Engineer: The target is 60S ribosomal protein L38 from lamiids, with this sequence: MPMQIHEIKYFLLTARRKDARSVKIKRSKDVVKFKVRCSNYLYMLCVFDMEKADKLKQLLPPGLSVQDL

The starting binder is an antibody Fv, numbered sequentially along each chain: VH: QVQLVESGPALVKPTQTLTLTCSFSGFSLSTTTFAASWIRQPPGKALEWLALINFNDGKFYSSSLKTRLTISKDTSKSQVVLTMTNMDPVDTATYYCARDLPDSDSDSIPYGLWGRGTLVTVSS VL: QPVLTQPPSASGTPGQRVTISCSGSSSSLASYYISWYQQVPGTAPKLLIYGNNKRPSGVPDRFSGSKSATSASLAISGLQSEDEADYYCAASTLANIIGAVFGGGTKLTVL

This is the structural model for those sequences.
Amino acid sequence: MPMQIHEIKYFLLTARRKDARSVKIKRSKDVVKFKVRCSNYLYMLCVFDMEKADKLKQLLPPGLSVQDL
Amino acid sequence: QVQLVESGPALVKPTQTLTLTCSFSGFSLSTTTFAASWIRQPPGKALEWLALINFNDGKFYSSSLKTRLTISKDTSKSQVVLTMTNMDPVDTATYYCARDLPDSDSDSIPYGLWGRGTLVTVSS
Amino acid sequence: QPVLTQPPSASGTPGQRVTISCSGSSSSLASYYISWYQQVPGTAPKLLIYGNNKRPSGVPDRFSGSKSATSASLAISGLQSEDEADYYCAASTLANIIGAVFGGGTKLTVL
Repeated sequence: MPMQIHEIKYFLLTARRKDARSVKIKRSKDVVKFKVRCSNYLYMLCVFDMEKADKLKQLLPPGLSVQDL
Repeated sequence: QVQLVESGPALVKPTQTLTLTCSFSGFSLSTTTFAASWIRQPPGKALEWLALINFNDGKFYSSSLKTRLTISKDTSKSQVVLTMTNMDPVDTATYYCARDLPDSDSDSIPYGLWGRGTLVTVSS
Repeated sequence: QPVLTQPPSASGTPGQRVTISCSGSSSSLASYYISWYQQVPGTAPKLLIYGNNKRPSGVPDRFSGSKSATSASLAISGLQSEDEADYYCAASTLANIIGAVFGGGTKLTVL
């Protein structure tokens, strides 16, 4: 079960962990969900502003596998 | 009501390892999303960021000091710990812990809360 | 990361308005959020301004911040004797969120 993070800064710090492997982005009508996989843990951020979600995708660490579903 | 207090030795000899502890009161490290940093200030000089630990144990270090620093936390003791190896007189400074505060409109308030600081003198 | 340059000192008399600058020198500040810290000698820094121009709770509205593409300013209106302190700017961005860069500090003297 994913642990929810509520602030973009703490999600980006999580995505920059040494054990972060991939991010999956799932877009829905009113929300974009970002899920970062770290070792045995999954962390999720919900973004309700589509422009912020697009900016956040651009800020993800280079070299991280990103799957935009 | 939320407080951070630094503790550690006031005097350290060159080459020794410094261990500093930041004790938190007024909130739970186990249930709160946060980031905590160590920042130092040599006497009469500017502030210098050293390290950050994220609530989920993400650890980050100043690039120039990376090989000398280790940051960790103990949620049961409400503590964040910094270890700095191979101390030198140039490392004489007041060492602060600080944390970001959450703000939904601005994604967090940088260094919104500071400890009182602890002076570490590195001398023979 | 930018190198933040502040004047080493500033002064004013009670009741006056003083501004303290923070320049990115060879770097643009357009993508950075600027924060300002007050440090009374012998005490820890205290946050005055974050997000370029926002005041946290408990900071009087006589403190204000602004930013352009190349510089930021802290303004103190209605100067009081207790405003005598060191003032530091800091820059951070979501693209480089790990640690802030601090300016060299400005010593404000209230005459």

Where does it sit?

Analyst: All structures and outcomes here are computed predictions, not assay measurements. The site centers on the target's helical K9, Y10, L12, L13, T14 and R16, with loop residues I5 and R17, strand residue Y43 and helical L59 around them. Binder residues carry a heavy-chain or light-chain label; the rest are the target's.

Engineer: Heavy-chain N56, in CDR-H2, hydrogen-bonds to target T14, bonds to R17 through its backbone and rests against Y43. Is N56T predicted to strengthen or weaken binding?

Analyst: To weaken it greatly. No reliable pose emerges. Threonine is shorter and branches near the backbone, so it probably cannot reproduce the amide's hydrogen bonding.

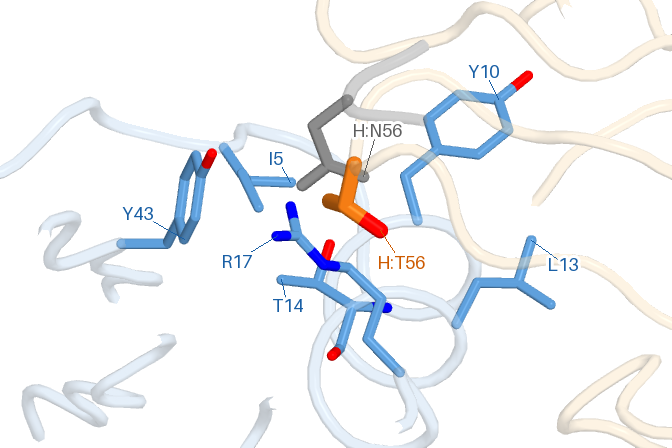
Heavy-chain N56T overlaid on the earlier pose near T14, R17 and Y43, with the old side chain gray, the new one orange and target residues blue. The close-ups each come from a single predicted structure, whose polar contacts are dashed; only those that persist from model to model count as bonds in the text.

Engineer: Its neighbor, heavy-chain F55, lies against target M3, I5 and Y10. If F55T were built, would it beat the working design?

Analyst: Probably not; it should fall far short. The mutant finds no convincing placement, likely because a small polar side chain cannot cover the hydrophobic patch that the ring does.

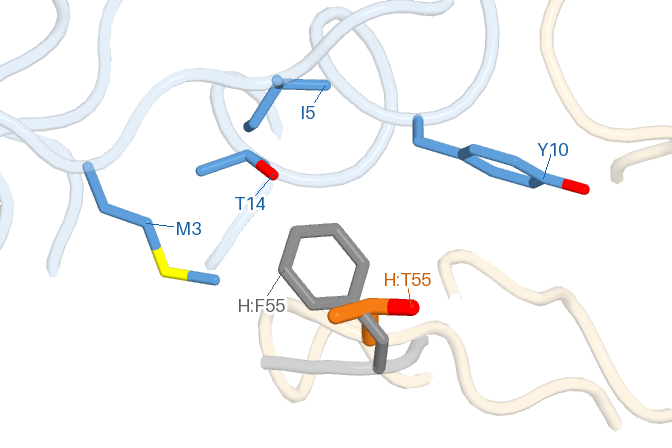
Heavy-chain F55T overlaid on the earlier pose, with target M3, I5, Y10 and T14.

Engineer: Heavy-chain L52, also in CDR-H2, contacts target L13. Should L52H bind worse than the working design?

Analyst: Yes, much worse by prediction, with no dependable pose. A flat, polar imidazole is presumably a poor substitute in a leucine-to-leucine contact.

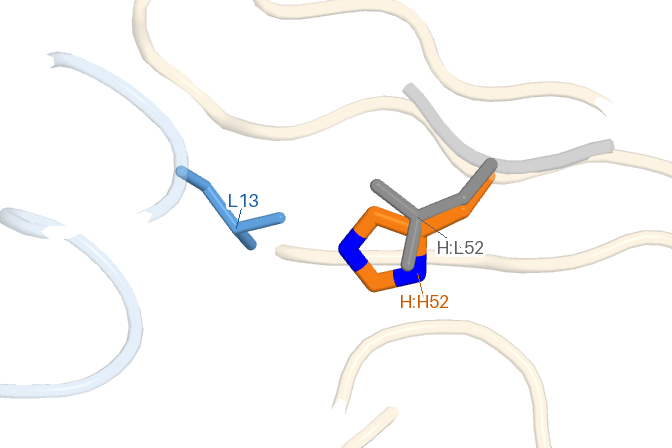
Heavy-chain L52H overlaid on the earlier pose beside target L13.

Engineer: Heavy-chain L101, in CDR-H3, only grazes target Y10. Is binding preserved, improved or reduced after L101W?

Analyst: Improved, in the prediction. The tryptophan itself just brushes K9, but heavy-chain D100 gains a hydrogen bond to Y10 and heavy-chain I109 reaches L13. Heavy-chain A35 loses its packing with Y10, heavy-chain F55 with M3, and light-chain I97 with L12. The benefit may be indirect, with the bulky ring resettling the loop. L101W joins the working design.

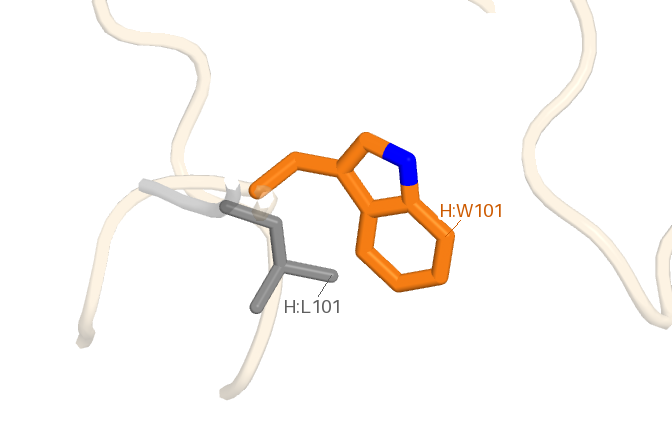
Heavy-chain L101W, with no target residue close enough to be drawn.

Engineer: Heavy-chain D100 now has a salt bridge to target K9, and both hydrogen-bonds and packs with Y10. With D100E, would the binder hold on more firmly?

Analyst: No, less firmly, as modelled. Glutamate makes all the same contacts, so they don't explain the drop. Its extra methylene may add strain or flexibility.

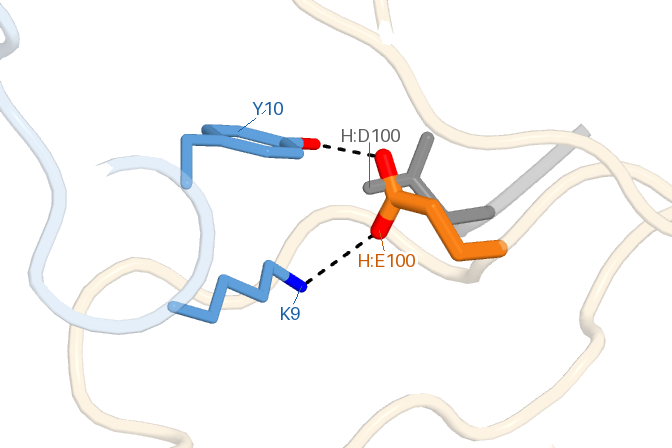
Heavy-chain D100E with target K9 and Y10.

Engineer: Heavy-chain A35, in CDR-H1, has only marginal contact with target Y10 and L13. Is A35L predicted to strengthen or weaken binding?

Analyst: To weaken it. Leucine does press against both, and heavy-chain F55 regains M3. But heavy-chain L52 and N54 lose L13, and heavy-chain F55 loses Y10. The added bulk seems to displace existing packing.

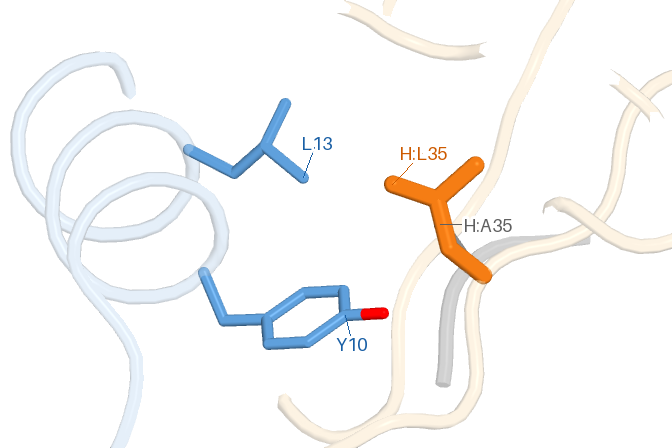
Heavy-chain A35L with target Y10 and L13.

Engineer: Heavy-chain D103, in CDR-H3, skims target E7 and K9. Would D103E outdo the working design?

Analyst: Probably not; it is expected to trail badly, and no trustworthy pose appears. Such faint contacts don't account for that. A longer acid might approach the like-charged E7 or disturb the loop.

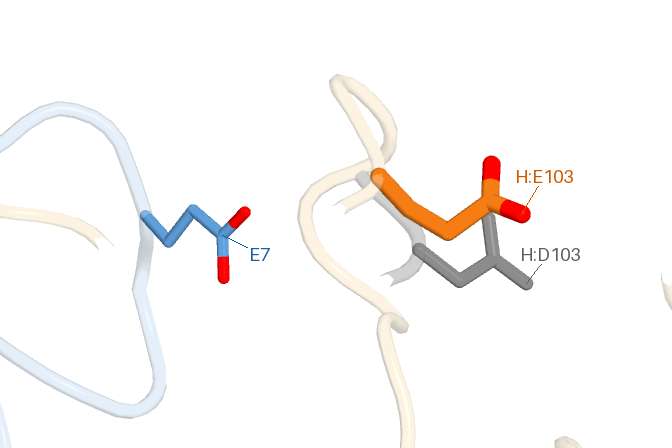
Heavy-chain D103E near target E7.

Engineer: Back to heavy-chain D100, paired with target K9 and Y10. Should D100Y bind worse?

Analyst: Yes, far worse in the model, which cannot place it with confidence. Tyrosine removes the charge facing K9 and adds a large ring. Together with D100E, this suggests that both charge and short length matter.

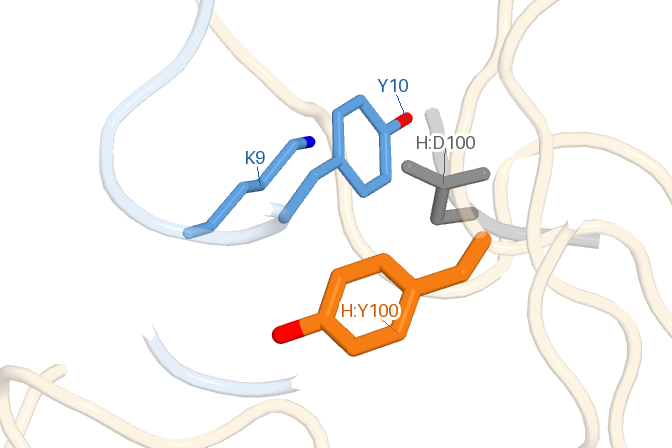
Heavy-chain D100Y overlaid on the earlier pose, with target K9 and Y10.

Engineer: Heavy-chain N54, in CDR-H2, initially hydrogen-bonded to target T14 and the Y10 backbone, but in the working design simply touches L13. Does N54F preserve, improve or reduce binding?

Analyst: Predicted binding is preserved. The ring spans L13, T14 and R17, and heavy-chain D107 reaches L59, while heavy-chain L52 loses L13. Gains and losses may cancel, and the mutation is not carried forward.

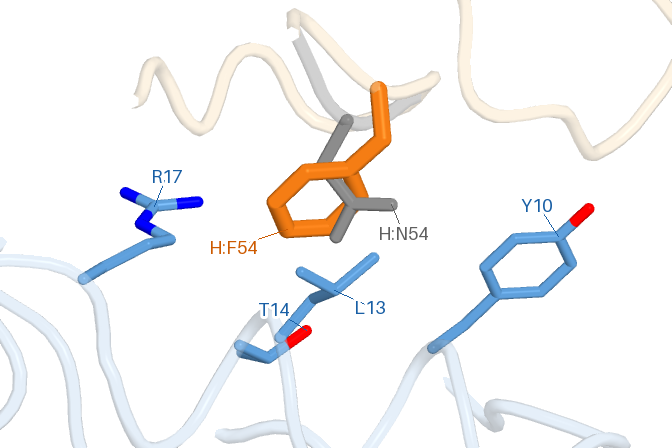
Heavy-chain N54F among target Y10, L13, T14 and R17.

Engineer: Heavy-chain T33, in CDR-H1, leans on target Y10. Would T33L give a firmer hold?

Analyst: No, the computed hold is about as firm as before. Leucine touches I5 and Y10, and its backbone hydrogen-bonds to Y10. Heavy-chain N54 bonds to the Y10 backbone again and heavy-chain F55 recovers M3. Perhaps offsetting this, heavy-chain I109 loses L13 and heavy-chain D100 comes close to the like-charged E7. Threonine stays.

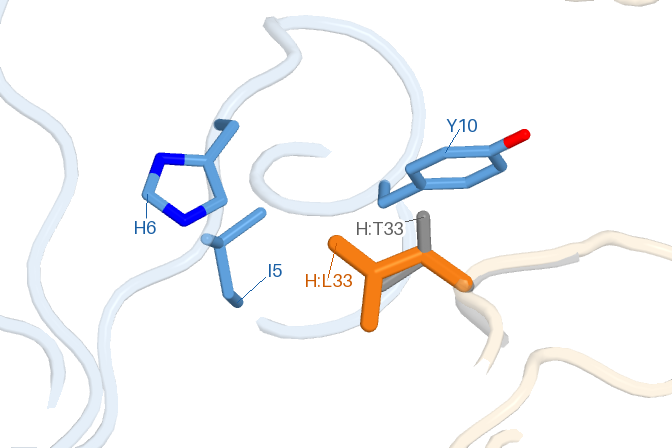
Heavy-chain T33L with target I5, H6 and Y10.

Engineer: Heavy-chain R99, at the base of CDR-H3, hardly meets target Y10. Is R99A predicted to strengthen or weaken binding?

Analyst: To weaken it sharply, leaving no credible pose. The target contact is too small to explain this. An arginine here often supports the shape of CDR-H3, which alanine may fail to do.

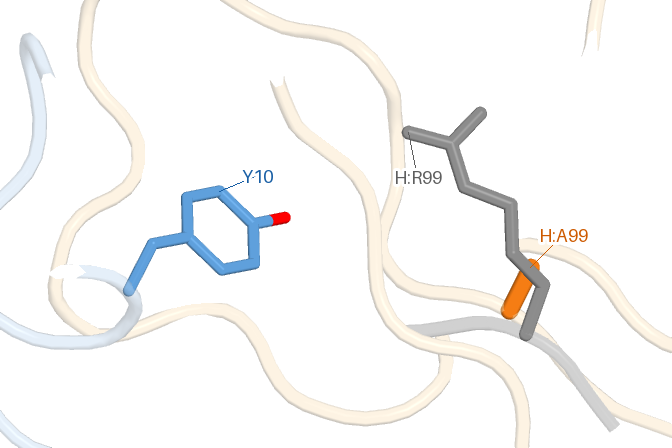
Heavy-chain R99A near target Y10.

Engineer: Heavy-chain G58, in CDR-H2, just reaches target R17. If built, would G58S beat the working design?

Analyst: Probably not; it should fall short. Serine hydrogen-bonds to the L13 backbone and rests on R17, and heavy-chain D107 picks up L59. Those gains don't explain a decline. The turn may need a backbone shape that glycine adopts more easily.

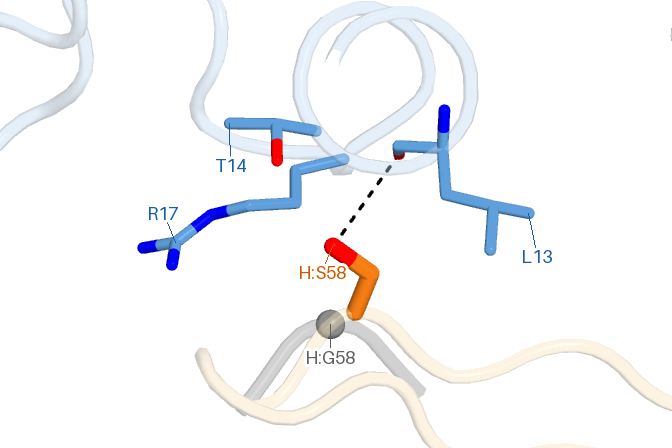
Heavy-chain G58S with target L13, T14 and R17.

Engineer: Take heavy-chain N54 again, against target L13. Should N54R bind worse?

Analyst: Yes, the prediction is much worse, and the pose is unresolved. Since phenylalanine is tolerated, bulk alone is an unlikely cause. Arginine probably forces a long, charged side chain against a largely nonpolar surface, near the positive R17.

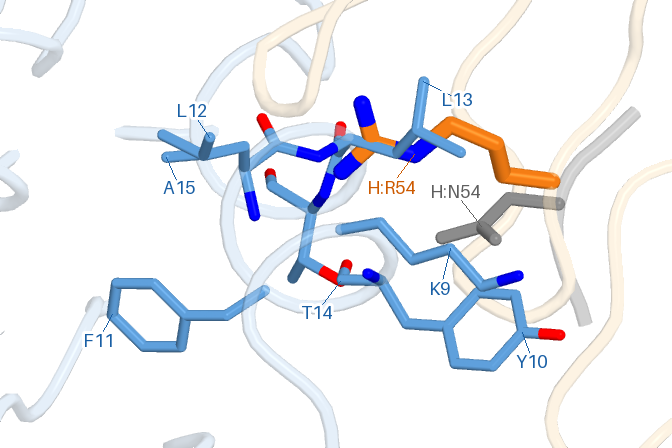
Heavy-chain N54R overlaid on the earlier pose, along the target stretch from K9 to A15.

Engineer: Light-chain A95, in CDR-L3, hydrogen-bonds through its backbone to target R16. Is binding preserved, improved or reduced with A95R?

Analyst: It is predicted to improve. The backbone bond survives, and arginine also lies against L59. No salt bridge forms, so the gain likely comes from its long side chain covering that leucine. The working design now carries light-chain A95R and heavy-chain L101W.

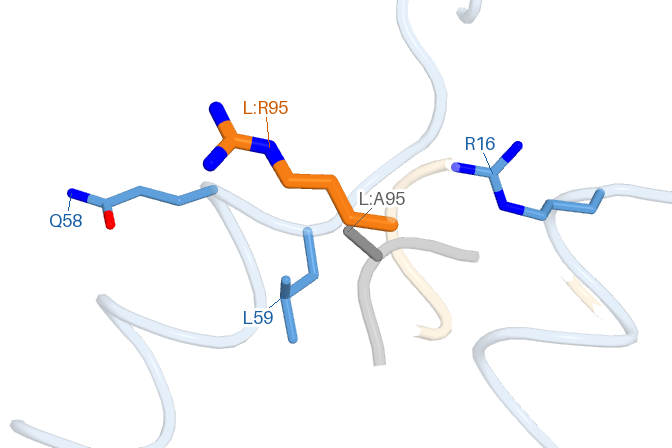
Light-chain A95R with target R16, Q58 and L59.

Engineer: Heavy-chain T33 now both packs against target Y10 and makes a backbone hydrogen bond to it. Would T33S hold more firmly?

Analyst: No, it is expected to hold about as firmly. Serine keeps the packing without the hydrogen bond. With leucine also neutral, this position appears forgiving about size. Threonine remains.

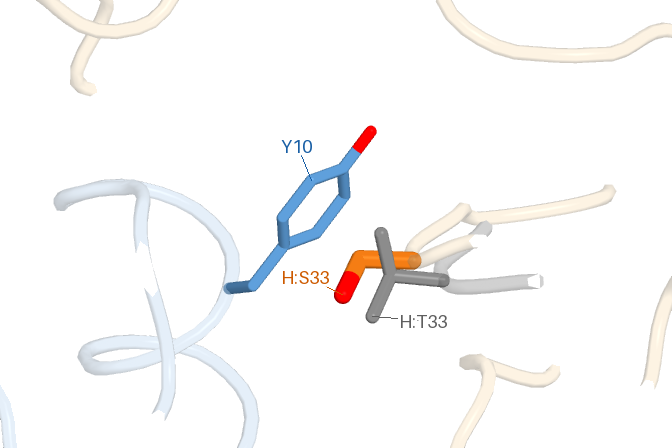
Heavy-chain T33S beside target Y10.

Engineer: Heavy-chain A35 still only brushes target Y10 and L13. With light-chain A95R present, is heavy-chain A35L predicted to strengthen or weaken binding?

Analyst: To weaken it again. Leucine contacts both residues, while heavy-chain L52 and N54 lose L13 and heavy-chain F55 loses Y10. The repeated pattern supports crowding as the cause.

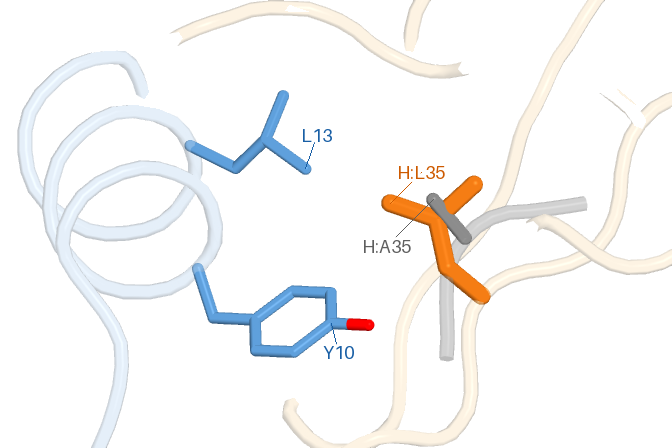
Heavy-chain A35L in this working design, with target Y10 and L13.

Engineer: Heavy-chain N56 retains its bonds to target T14 and R17 and its contact with Y43. Would N56Q surpass the working design?

Analyst: Probably not; it is predicted to fall far behind, without a settled pose. Glutamine keeps the amide but moves it outward. Given the threonine result, the site seems to need that group at asparagine's reach.

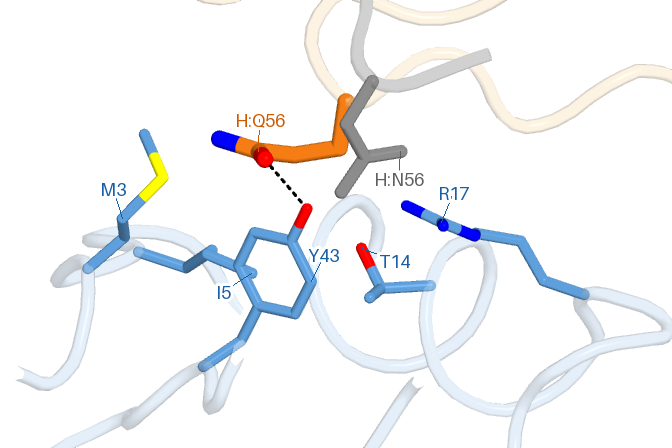
Heavy-chain N56Q with target T14, R17 and Y43.

Engineer: Heavy-chain N54 still sits against target L13. Should N54L bind worse than the working design?

Analyst: No, it is expected to bind better. Leucine nestles against Y10, L13 and T14. Heavy-chain N56 adds a hydrogen bond to R17, heavy-chain F60 reaches R17, and light-chain L94 reaches L13. Leucine is near asparagine's size but nonpolar, so it plausibly fills the space without arginine's charge or phenylalanine's displacement of heavy-chain L52. N54L is kept.

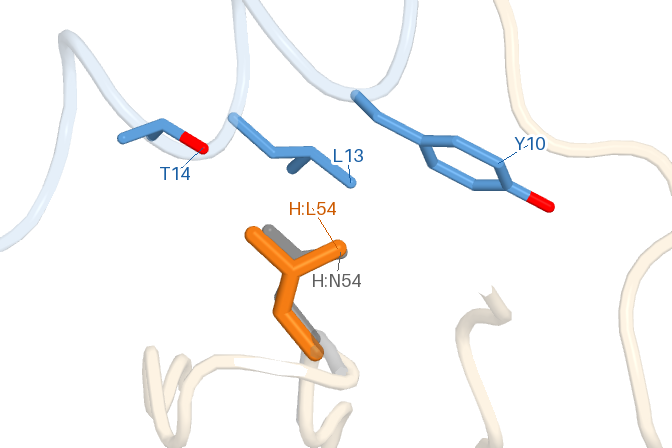
Heavy-chain N54L with target Y10, L13 and T14.

Engineer: Which design is best overall?

Analyst: The one combining heavy-chain N54L and L101W with light-chain A95R. It is predicted to bind far better than the start, with a confidently modelled interface. Its sequence is: VH: QVQLVESGPALVKPTQTLTLTCSFSGFSLSTTTFAASWIRQPPGKALEWLALILFNDGKFYSSSLKTRLTISKDTSKSQVVLTMTNMDPVDTATYYCARDWPDSDSDSIPYGLWGRGTLVTVSS VL: QPVLTQPPSASGTPGQRVTISCSGSSSSLASYYISWYQQVPGTAPKLLIYGNNKRPSGVPDRFSGSKSATSASLAISGLQSEDEADYYCAASTLRNIIGAVFGGGTKLTVL

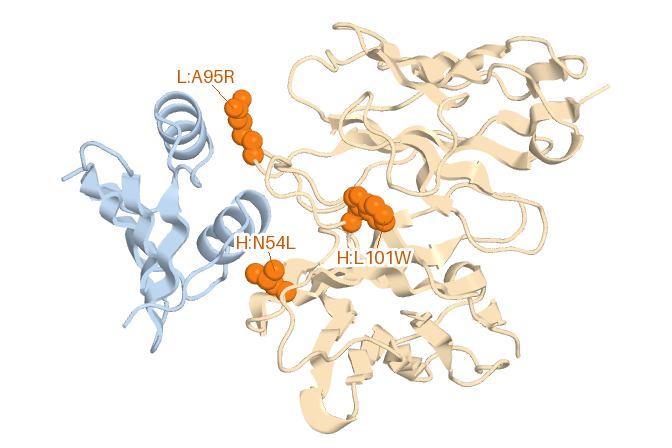
The whole final complex, with the target pale blue, the binder pale orange and side chains that differ from the start as orange spheres.

Engineer: So what does this target want from a binder?

Analyst: The predictions favor nonpolar cover for its I5, Y10, L12 and L13, supplied by heavy-chain L54, F55, F60 and I109 and light-chain L94 and I98, with leucine retained at heavy-chain 52. They favor two short polar anchors: heavy-chain D100 for K9 and Y10, and heavy-chain N56 for T14 and R17. At the edges, light-chain R95 bonds to R16 and covers L59, while heavy-chain D105 pairs with K52, though no mutant tests that bridge. In CDR-H3 they favor heavy-chain W101, R99 and D103, despite limited direct contact.

They disfavor lengthening or replacing either anchor, putting polar or charged substitutes on the hydrophobic face, and enlarging heavy-chain A35 or G58. Heavy-chain 33 is more tolerant. Extra contacts appear to help only when neighboring packing and loop shape can accommodate them.